Antibody Fv variants against an archaeal translation elongation factor-like protein

The starting design is an antibody Fv that sits across several strands and loops of a translation elongation factor-like protein from unclassified Candidatus Altiarchaeales, with the heavy chain supplying most of the interface. However reasonable they look, the structures and binding effects described here are computed, not measured.

Target sequence: MVEKQKVGEVFTYFAKPCVAGIKVTDGFLEIGDKILIRGHTTNFEQFIESMQIEHKPIQRAEAGQSIGVKVRERVRPHDVVYKIQANG

Starting design: VH: EVQLVQSGAEVKKPGASVKVSCKASGYTFTDGFMHWVRQAPGQGLEWIGGIQPKNGYAYYRRKFQGRVTMTADTSTSTVYMELSSLRSEDTAVYYCARYVYILSSMTWVADYWGQGTLVTVSS VL: DVQVTQSPSSLSASVGDRVTITCRSSQSLLYSNGNTYLSWYLHKPGKAPQLLIYDVSNRASGVPDRFSGSGSGTDFTLTISSLQPEDFATYYCLQGPVSNWTFGQGTKVEIK

Here is the predicted structure of the unmutated complex.
């Protein structure tokens, strides 16, 4: 069984580096987490391979932080970010 | 000490399936990913796909979609790769490799590999 | 998909020679965090591939300092400053985020 938890929301997208600006609103995100990004034109899953705050790499992001995450597809403001976990 | 120990060599006929195991020790099995790579005789290294043991989520190179299945058993710290509908072109040495995030370097590395498993497909 | 191409496909060299192998990707590998997921492997028949260099220029544990990596963007280089008899092998560059790995076709280094 797969569960998903809302953890954040996209506030911007930097097309050249393919980086989503994500505000973490609930819980936390870590390197290696599997996420789903979903909105009107957006619906894809990926692993978090890198995260940054103000161009500095970080391992973990807490609620209240705004982070950059490399994404494999274009995202749009207000797209919702979920953390996906398998419940064995 | 990190170790990845693979199952022994296999000889198969065309159309059969093979299941190769990779048992991990010396690190937290649910950290990172396990990738599978093969090398056919006279060829270079070819990536097949990978799995995240933590979630059981697998992802495959498009060429292998529909013929490969990867699974993980966290109770035995073992990843399995099964390749079906075997052809002579699938004759290769198959390797598992862990792919982990190294915090001090802030990057992903495939630093430990299994010893390899020869799969021979012949009529 | 990102393509990576190695040059040369093979070379012959003597012990003590400086050897240079290049890897070119079809698109930039630089991420906004400054990381480039480009690594180099040594592979000998009957052995597992051995990590030499990760993140372009970082030597893996136990790798001799005669091995070095450099480059940025689309162009990357592995250098062996003084070739030793044990360096006879095939070398591969690897590009890859978690879910999509691409190996170069390999460079066979033969001792004259």

Antibody residues carry the prefix H: or L: for the heavy or light chain, and target residues have no prefix. Numbering runs sequentially along each chain, without an antibody numbering scheme.

Target F47, on a strand, is surrounded by H:F33, H:Y57, H:Y59 and L:V98. In CDR-H2, H:Q52 hydrogen bonds to the G32 backbone, H:K54 forms a salt bridge with D33, and H:Y57 also rests against K34. CDR-H3 covers the loop residues I31, P57 and Q59, and its H:W108 lies against I31, G32 and E49. CDR-L1 reaches P17 and K70. Each design is compared with its parent, the best design up to that point.

L:V98→H, in CDR-L3, is predicted to be damaging. The valine fits against F47 and E49 while its backbone hydrogen bonds to E49. With histidine the complex cannot be modelled reliably, so the new contacts are unknown. A larger, more polar ring may be a poor match for a space that suits a compact hydrocarbon. The valine stays.

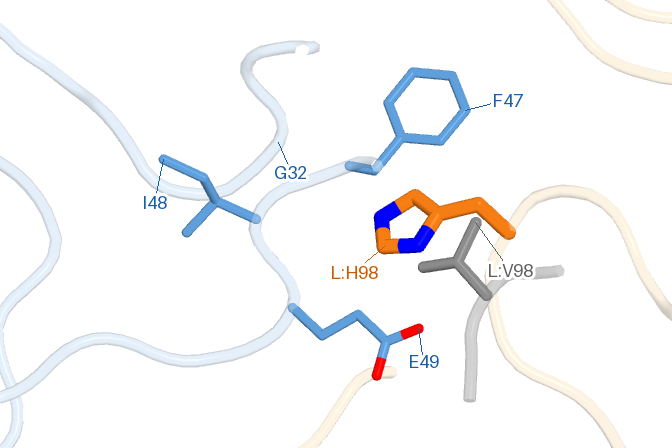
L:V98→H beside target G32, F47, I48 and E49, with the old side chain in gray, the new one in orange and target residues in blue. Each close-up shows one of several predicted models, with close polar atoms joined by dashes; the discussion ignores those that don't recur across predictions.

Together, the CDR-H2 mutations H:N55→Q and H:Y57→F are expected to enhance affinity greatly. The asparagine only grazes I84, Q85 and A86, whereas glutamine, one methylene longer, hydrogen bonds to the A86 backbone. Phenylalanine keeps the tyrosine's contacts with K34 and F47 and adds V2, I84, Q85 and A86, perhaps because the ring can settle against these strands without a hydroxyl to accommodate. Elsewhere, H:K54 loses its salt bridge to D33 and H:W108 its contact with G32. The gain cannot be divided between the mutations, and both pass into the new parent.

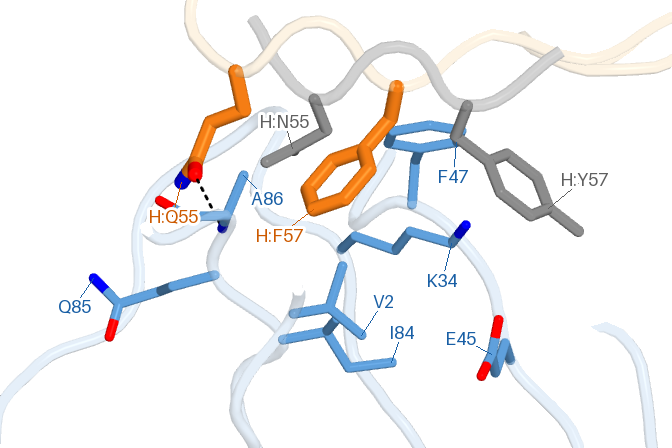
H:N55→Q and H:Y57→F with target V2, K34, E45, F47 and I84 to A86.

The calculation strongly disfavors H:W108→R in CDR-H3. In the parent, the tryptophan lies against I31 and E49 and hydrogen bonds to the E49 backbone. Arginine might seem a natural partner for that glutamate, but no dependable binding arrangement emerges. A flexible, charged chain probably cannot replace the broad indole surface, and the mutation is dropped.

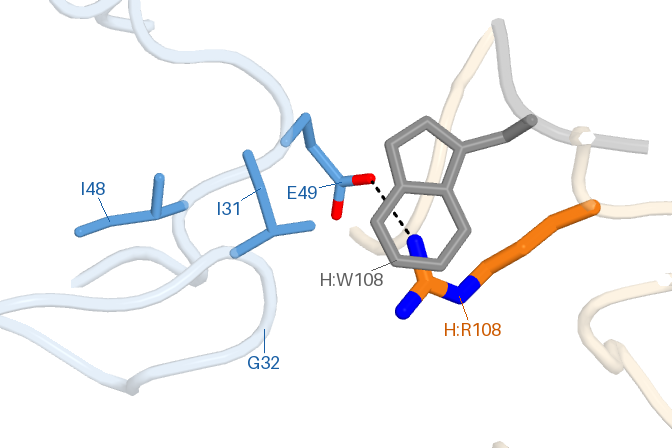
H:W108→R with target I31, G32, I48 and E49.

Combining H:F57→L with H:W108→K is predicted to destabilize the complex severely. This removes both the ring that spans V2, K34, F47 and I84 to A86 and the ring that covers I31 and E49. The resulting model is too uncertain to show what replaces those contacts. Given the arginine result, lysine could account for much of the loss, though this design does not separate the mutations. Neither is kept.

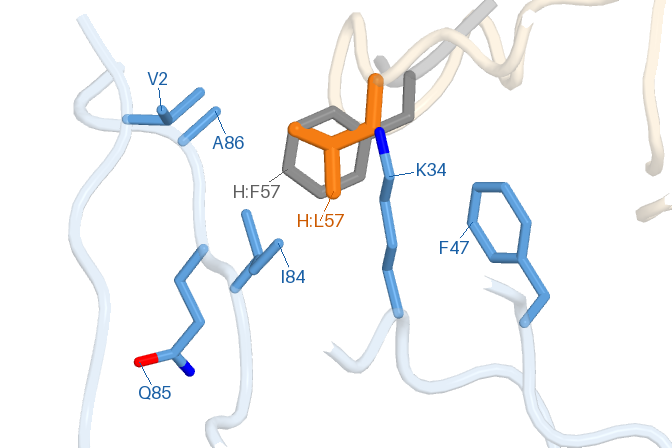
H:F57→L with target V2, K34, F47 and I84 to A86.

In CDR-L1, L:L30→F with L:S32→A is predicted to be tolerated, with no clear gain. Neither position holds a steady target contact in the parent. Afterwards the backbone of L:F30 hydrogen bonds to K70 and L:A32 brushes target V19 and Q52, while H:F57 loses touch with V2. These shifts may be minor or may cancel out. The parent is unchanged.

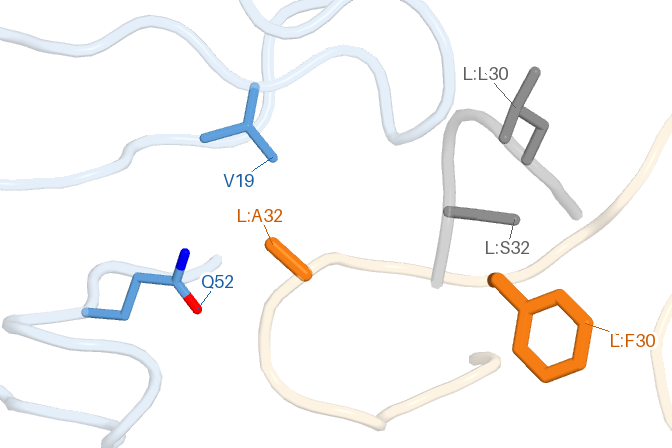
L:L30→F and L:S32→A near target V19 and Q52, with the old binder overlaid on the new pose.

L:N33→E, also in CDR-L1, is predicted to be advantageous. Neither asparagine nor glutamate makes a lasting contact with the target, so the contacts do not explain the result. Longer-range attraction to lysines such as K16 and K70 is one untested possibility. This design becomes the parent.

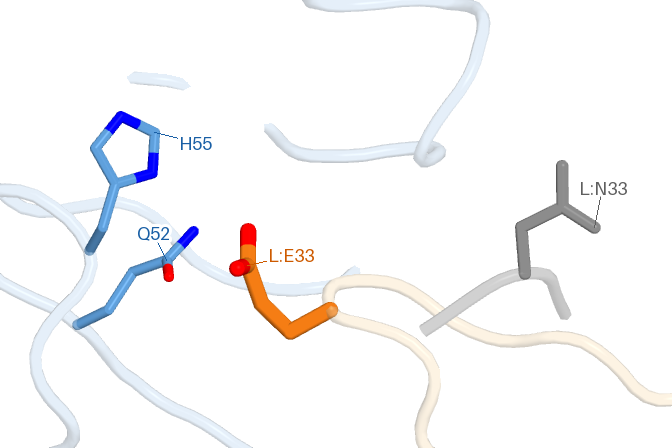
L:N33→E with target Q52 and H55, the old binder superimposed on the new pose.

The calculation favors L:P97→S in CDR-L3. Both side chains merely skim E49, so no new contact accounts for the gain. Replacing proline frees the backbone and restores an amide hydrogen, which might help the neighboring L:V98 sit against F47 and E49. The serine is carried forward.

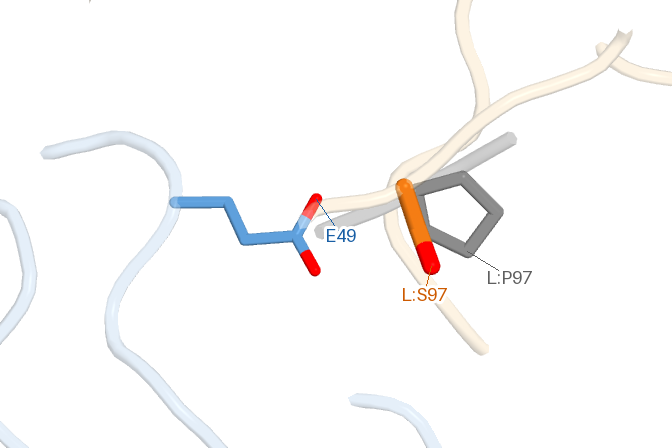
L:P97→S beside target E49.

Shortening a CDR-H2 side chain with H:Q52→N is expected to reduce affinity. Asparagine keeps the hydrogen bond to the G32 backbone and adds contact with F47, but its neighbors change partners. H:K54 pairs with D33, and H:Q55 gives up the A86 backbone to lie against D33 and bond to the K34 backbone. The shorter amide may draw the loop into a less favorable position despite the added contacts. The parent keeps glutamine.

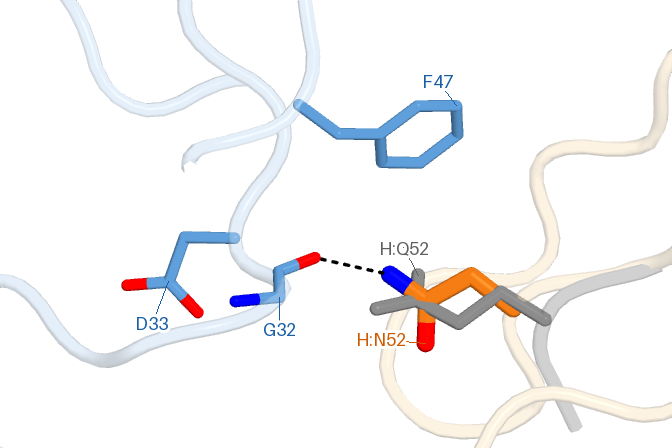
H:Q52→N with target G32, D33 and F47.

Pairing H:Q52→N with H:F57→L is predicted to destabilize the complex. The bond to G32 survives, and leucine still meets K34 and I84 to A86, but it lacks the ring's contacts with V2 and F47. H:Q55 again leaves the A86 backbone, now touching D33 and bonding to the backbones of K34 and I84. Since H:Q52→N is disfavored alone, the leucine's own cost is unclear. The design is set aside.

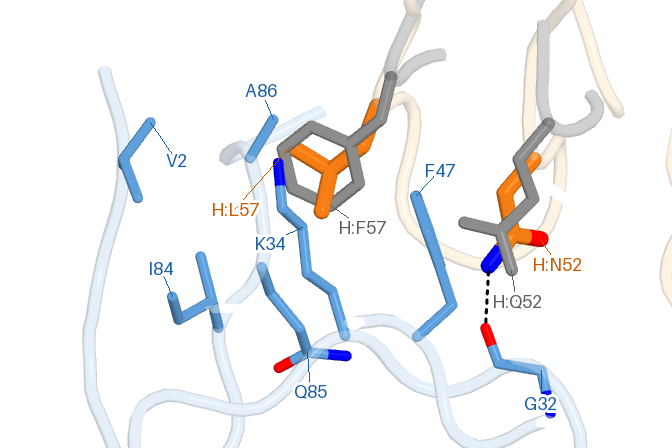
H:Q52→N and H:F57→L with target V2, G32, K34, F47 and I84 to A86.

With H:Y59→M in CDR-H2, affinity is expected to stay about the same. Methionine leans on F47 as tyrosine does, although H:F33 loses a contact it has with G32 in the parent. This position seems to need hydrophobic surface more than a ring or hydroxyl in particular. The tyrosine is retained.

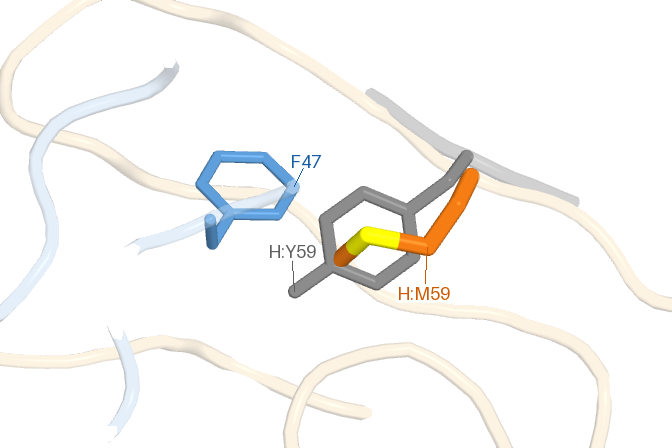
H:Y59→M beside target F47.

L:S97→L, in CDR-L3, is disfavored by the calculation. Leucine presses against E49, which serine only skims, and L:Y31 gains contact with K70. The added contact may come at the price of shielding a carboxylate from water or crowding the loop. As serine outranks both proline and leucine, a small polar residue appears to suit this position, and it stays.

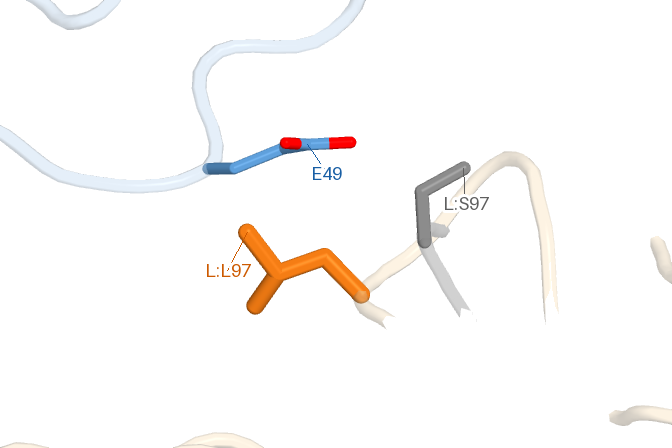
L:S97→L beside target E49.

The CDR-L1 mutation L:L30→I is predicted to be neutral. Leucine has no persistent target contact, and its branched isomer only just reaches K70. That is consistent with a position at the rim of the interface, where side-chain shape matters little. The parent stands.

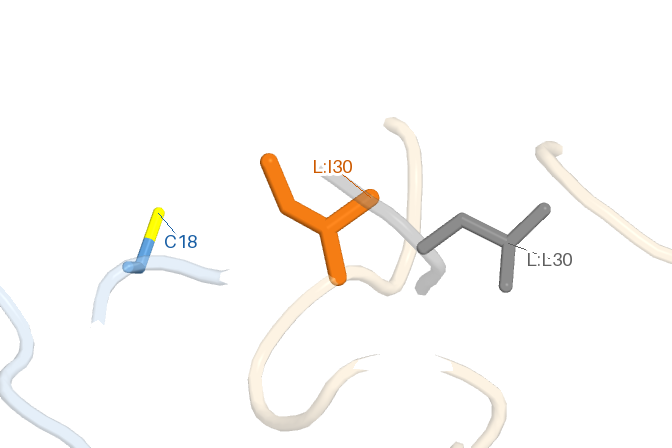
L:L30→I with target C18.

H:Q52→E, in CDR-H2, is predicted to be damaging. Glutamate touches F47 but loses the hydrogen bond to the G32 backbone. Although similar in size to glutamine, it cannot donate a hydrogen bond to a carbonyl, and it brings negative charge near D33. Taken with the asparagine result, this suggests that both the length and the amide of glutamine matter. The mutation is not kept.

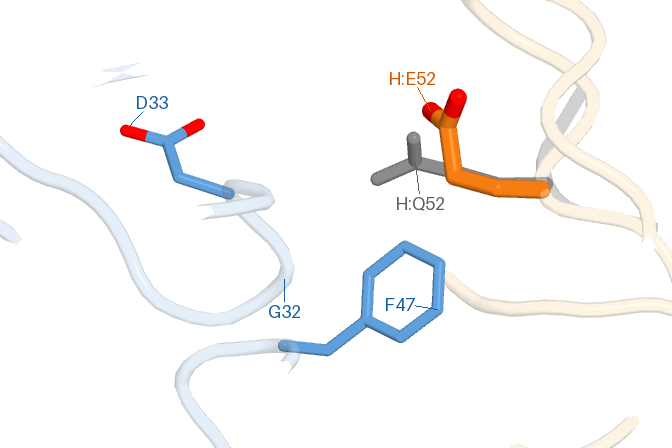
H:Q52→E with target G32, D33 and F47.

The calculation neither favors nor disfavors L:S32→D combined with L:Y37→L in CDR-L1. In this parent, L:S32 lightly touches C18 and K70, and aspartate retains only a glancing contact with K70, forming no salt bridge. Tyrosine and leucine at L:37 both sit at the fringe of E49. Such marginal contacts probably contribute little either way, and the parent remains as it is.

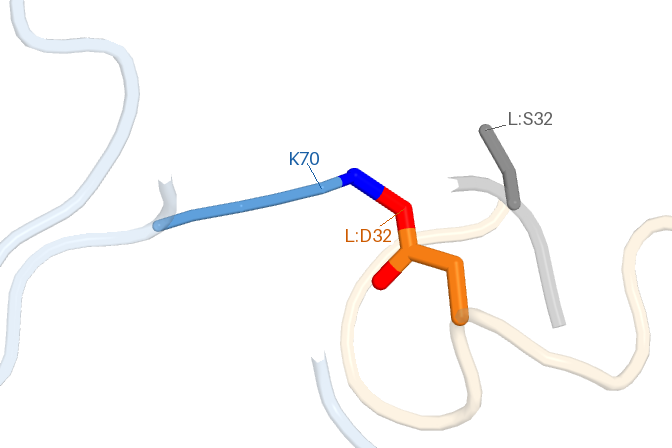
L:S32→D near target K70, with the old binder overlaid on the new pose.

H:F33→I, in CDR-H1, is expected to reduce affinity sharply. Phenylalanine lies against G32 and F47, while isoleucine makes no steady target contact. The change spreads into CDR-H2: H:F57 loses V2 and F47, H:Q55 trades the A86 backbone for D33 and the K34 backbone, and H:K54 pairs with D33. The ring therefore seems both to engage the target and to support the neighboring loop, which a shorter, branched side chain may be unable to do. Phenylalanine is retained.

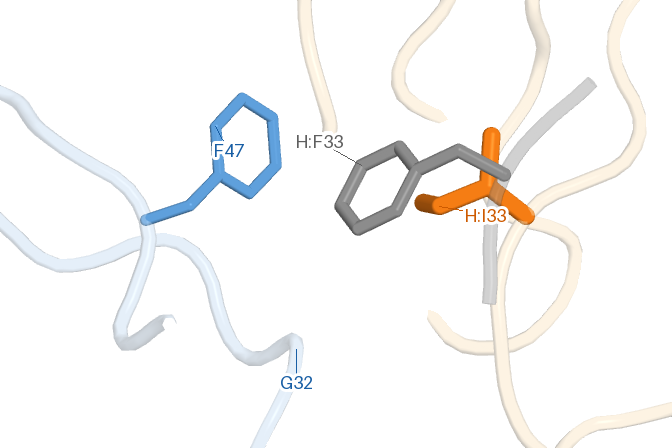
H:F33→I with target G32 and F47.

L:L30→R, in CDR-L1, is predicted to be tolerated without improving on the parent. Arginine makes a faint contact with C18, where leucine has no stable partner. Even a charge appears to matter little at this peripheral position, and the leucine stays.

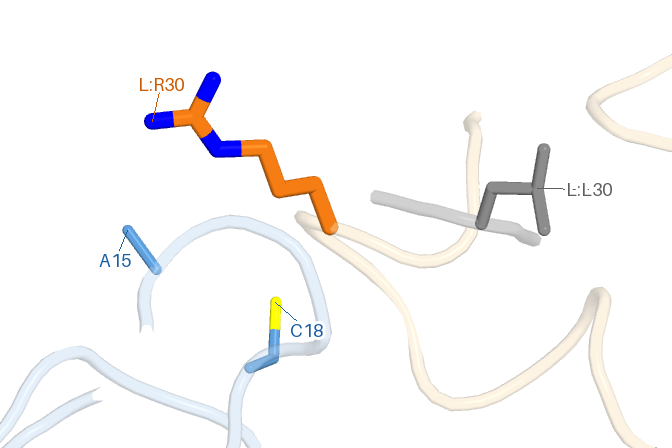
L:L30→R near target A15 and C18, the old binder superimposed on the new pose.

The best design overall carries H:N55→Q, H:Y57→F, L:N33→E and L:P97→S. The calculation favors it over the starting design by a wide margin, and its interface is modelled with confidence.

Final design: VH: EVQLVQSGAEVKKPGASVKVSCKASGYTFTDGFMHWVRQAPGQGLEWIGGIQPKQGFAYYRRKFQGRVTMTADTSTSTVYMELSSLRSEDTAVYYCARYVYILSSMTWVADYWGQGTLVTVSS VL: DVQVTQSPSSLSASVGDRVTITCRSSQSLLYSEGNTYLSWYLHKPGKAPQLLIYDVSNRASGVPDRFSGSGSGTDFTLTISSLQPEDFATYYCLQGSVSNWTFGQGTKVEIK

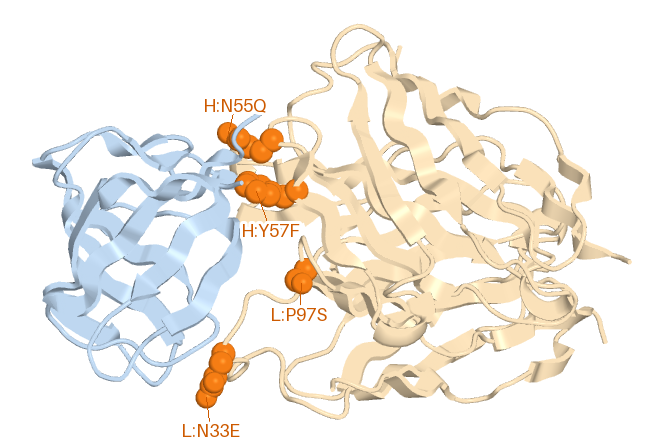
The whole final complex, with the target in pale blue, the binder in pale orange and the side chains that differ from the start as orange spheres.

Against this target, the predictions favor a binder that encloses F47 in hydrophobic side chains and hydrogen bonds to the backbone nearby. That means phenylalanine at H:33, a compact valine at L:98, and tryptophan at H:108 to cover I31 and E49 and bond to the E49 backbone. Either tyrosine or methionine serves at H:59. Glutamine is preferred at H:52 for reaching G32, and the pairing of H:Q55 with H:F57, which extends the interface over V2 and I84 to A86, brings the largest predicted gain. H:Y101, H:L103 and H:M106 contact the target loops at I31, P57 and I58, but alternatives there are untested.

Around this core, the predictions favor serine at L:97 and glutamate at L:33, though direct contacts explain neither, and they are largely indifferent to the changes tried at L:30, L:32 and L:37. They argue against a basic residue in place of H:W108, isoleucine in place of the H:F33 ring, a shorter or acidic side chain at H:52, and added bulk at L:97 or L:98. Extra contacts alone are a poor guide, since several disfavored designs gain them, often while H:Q55 loses its bond to A86.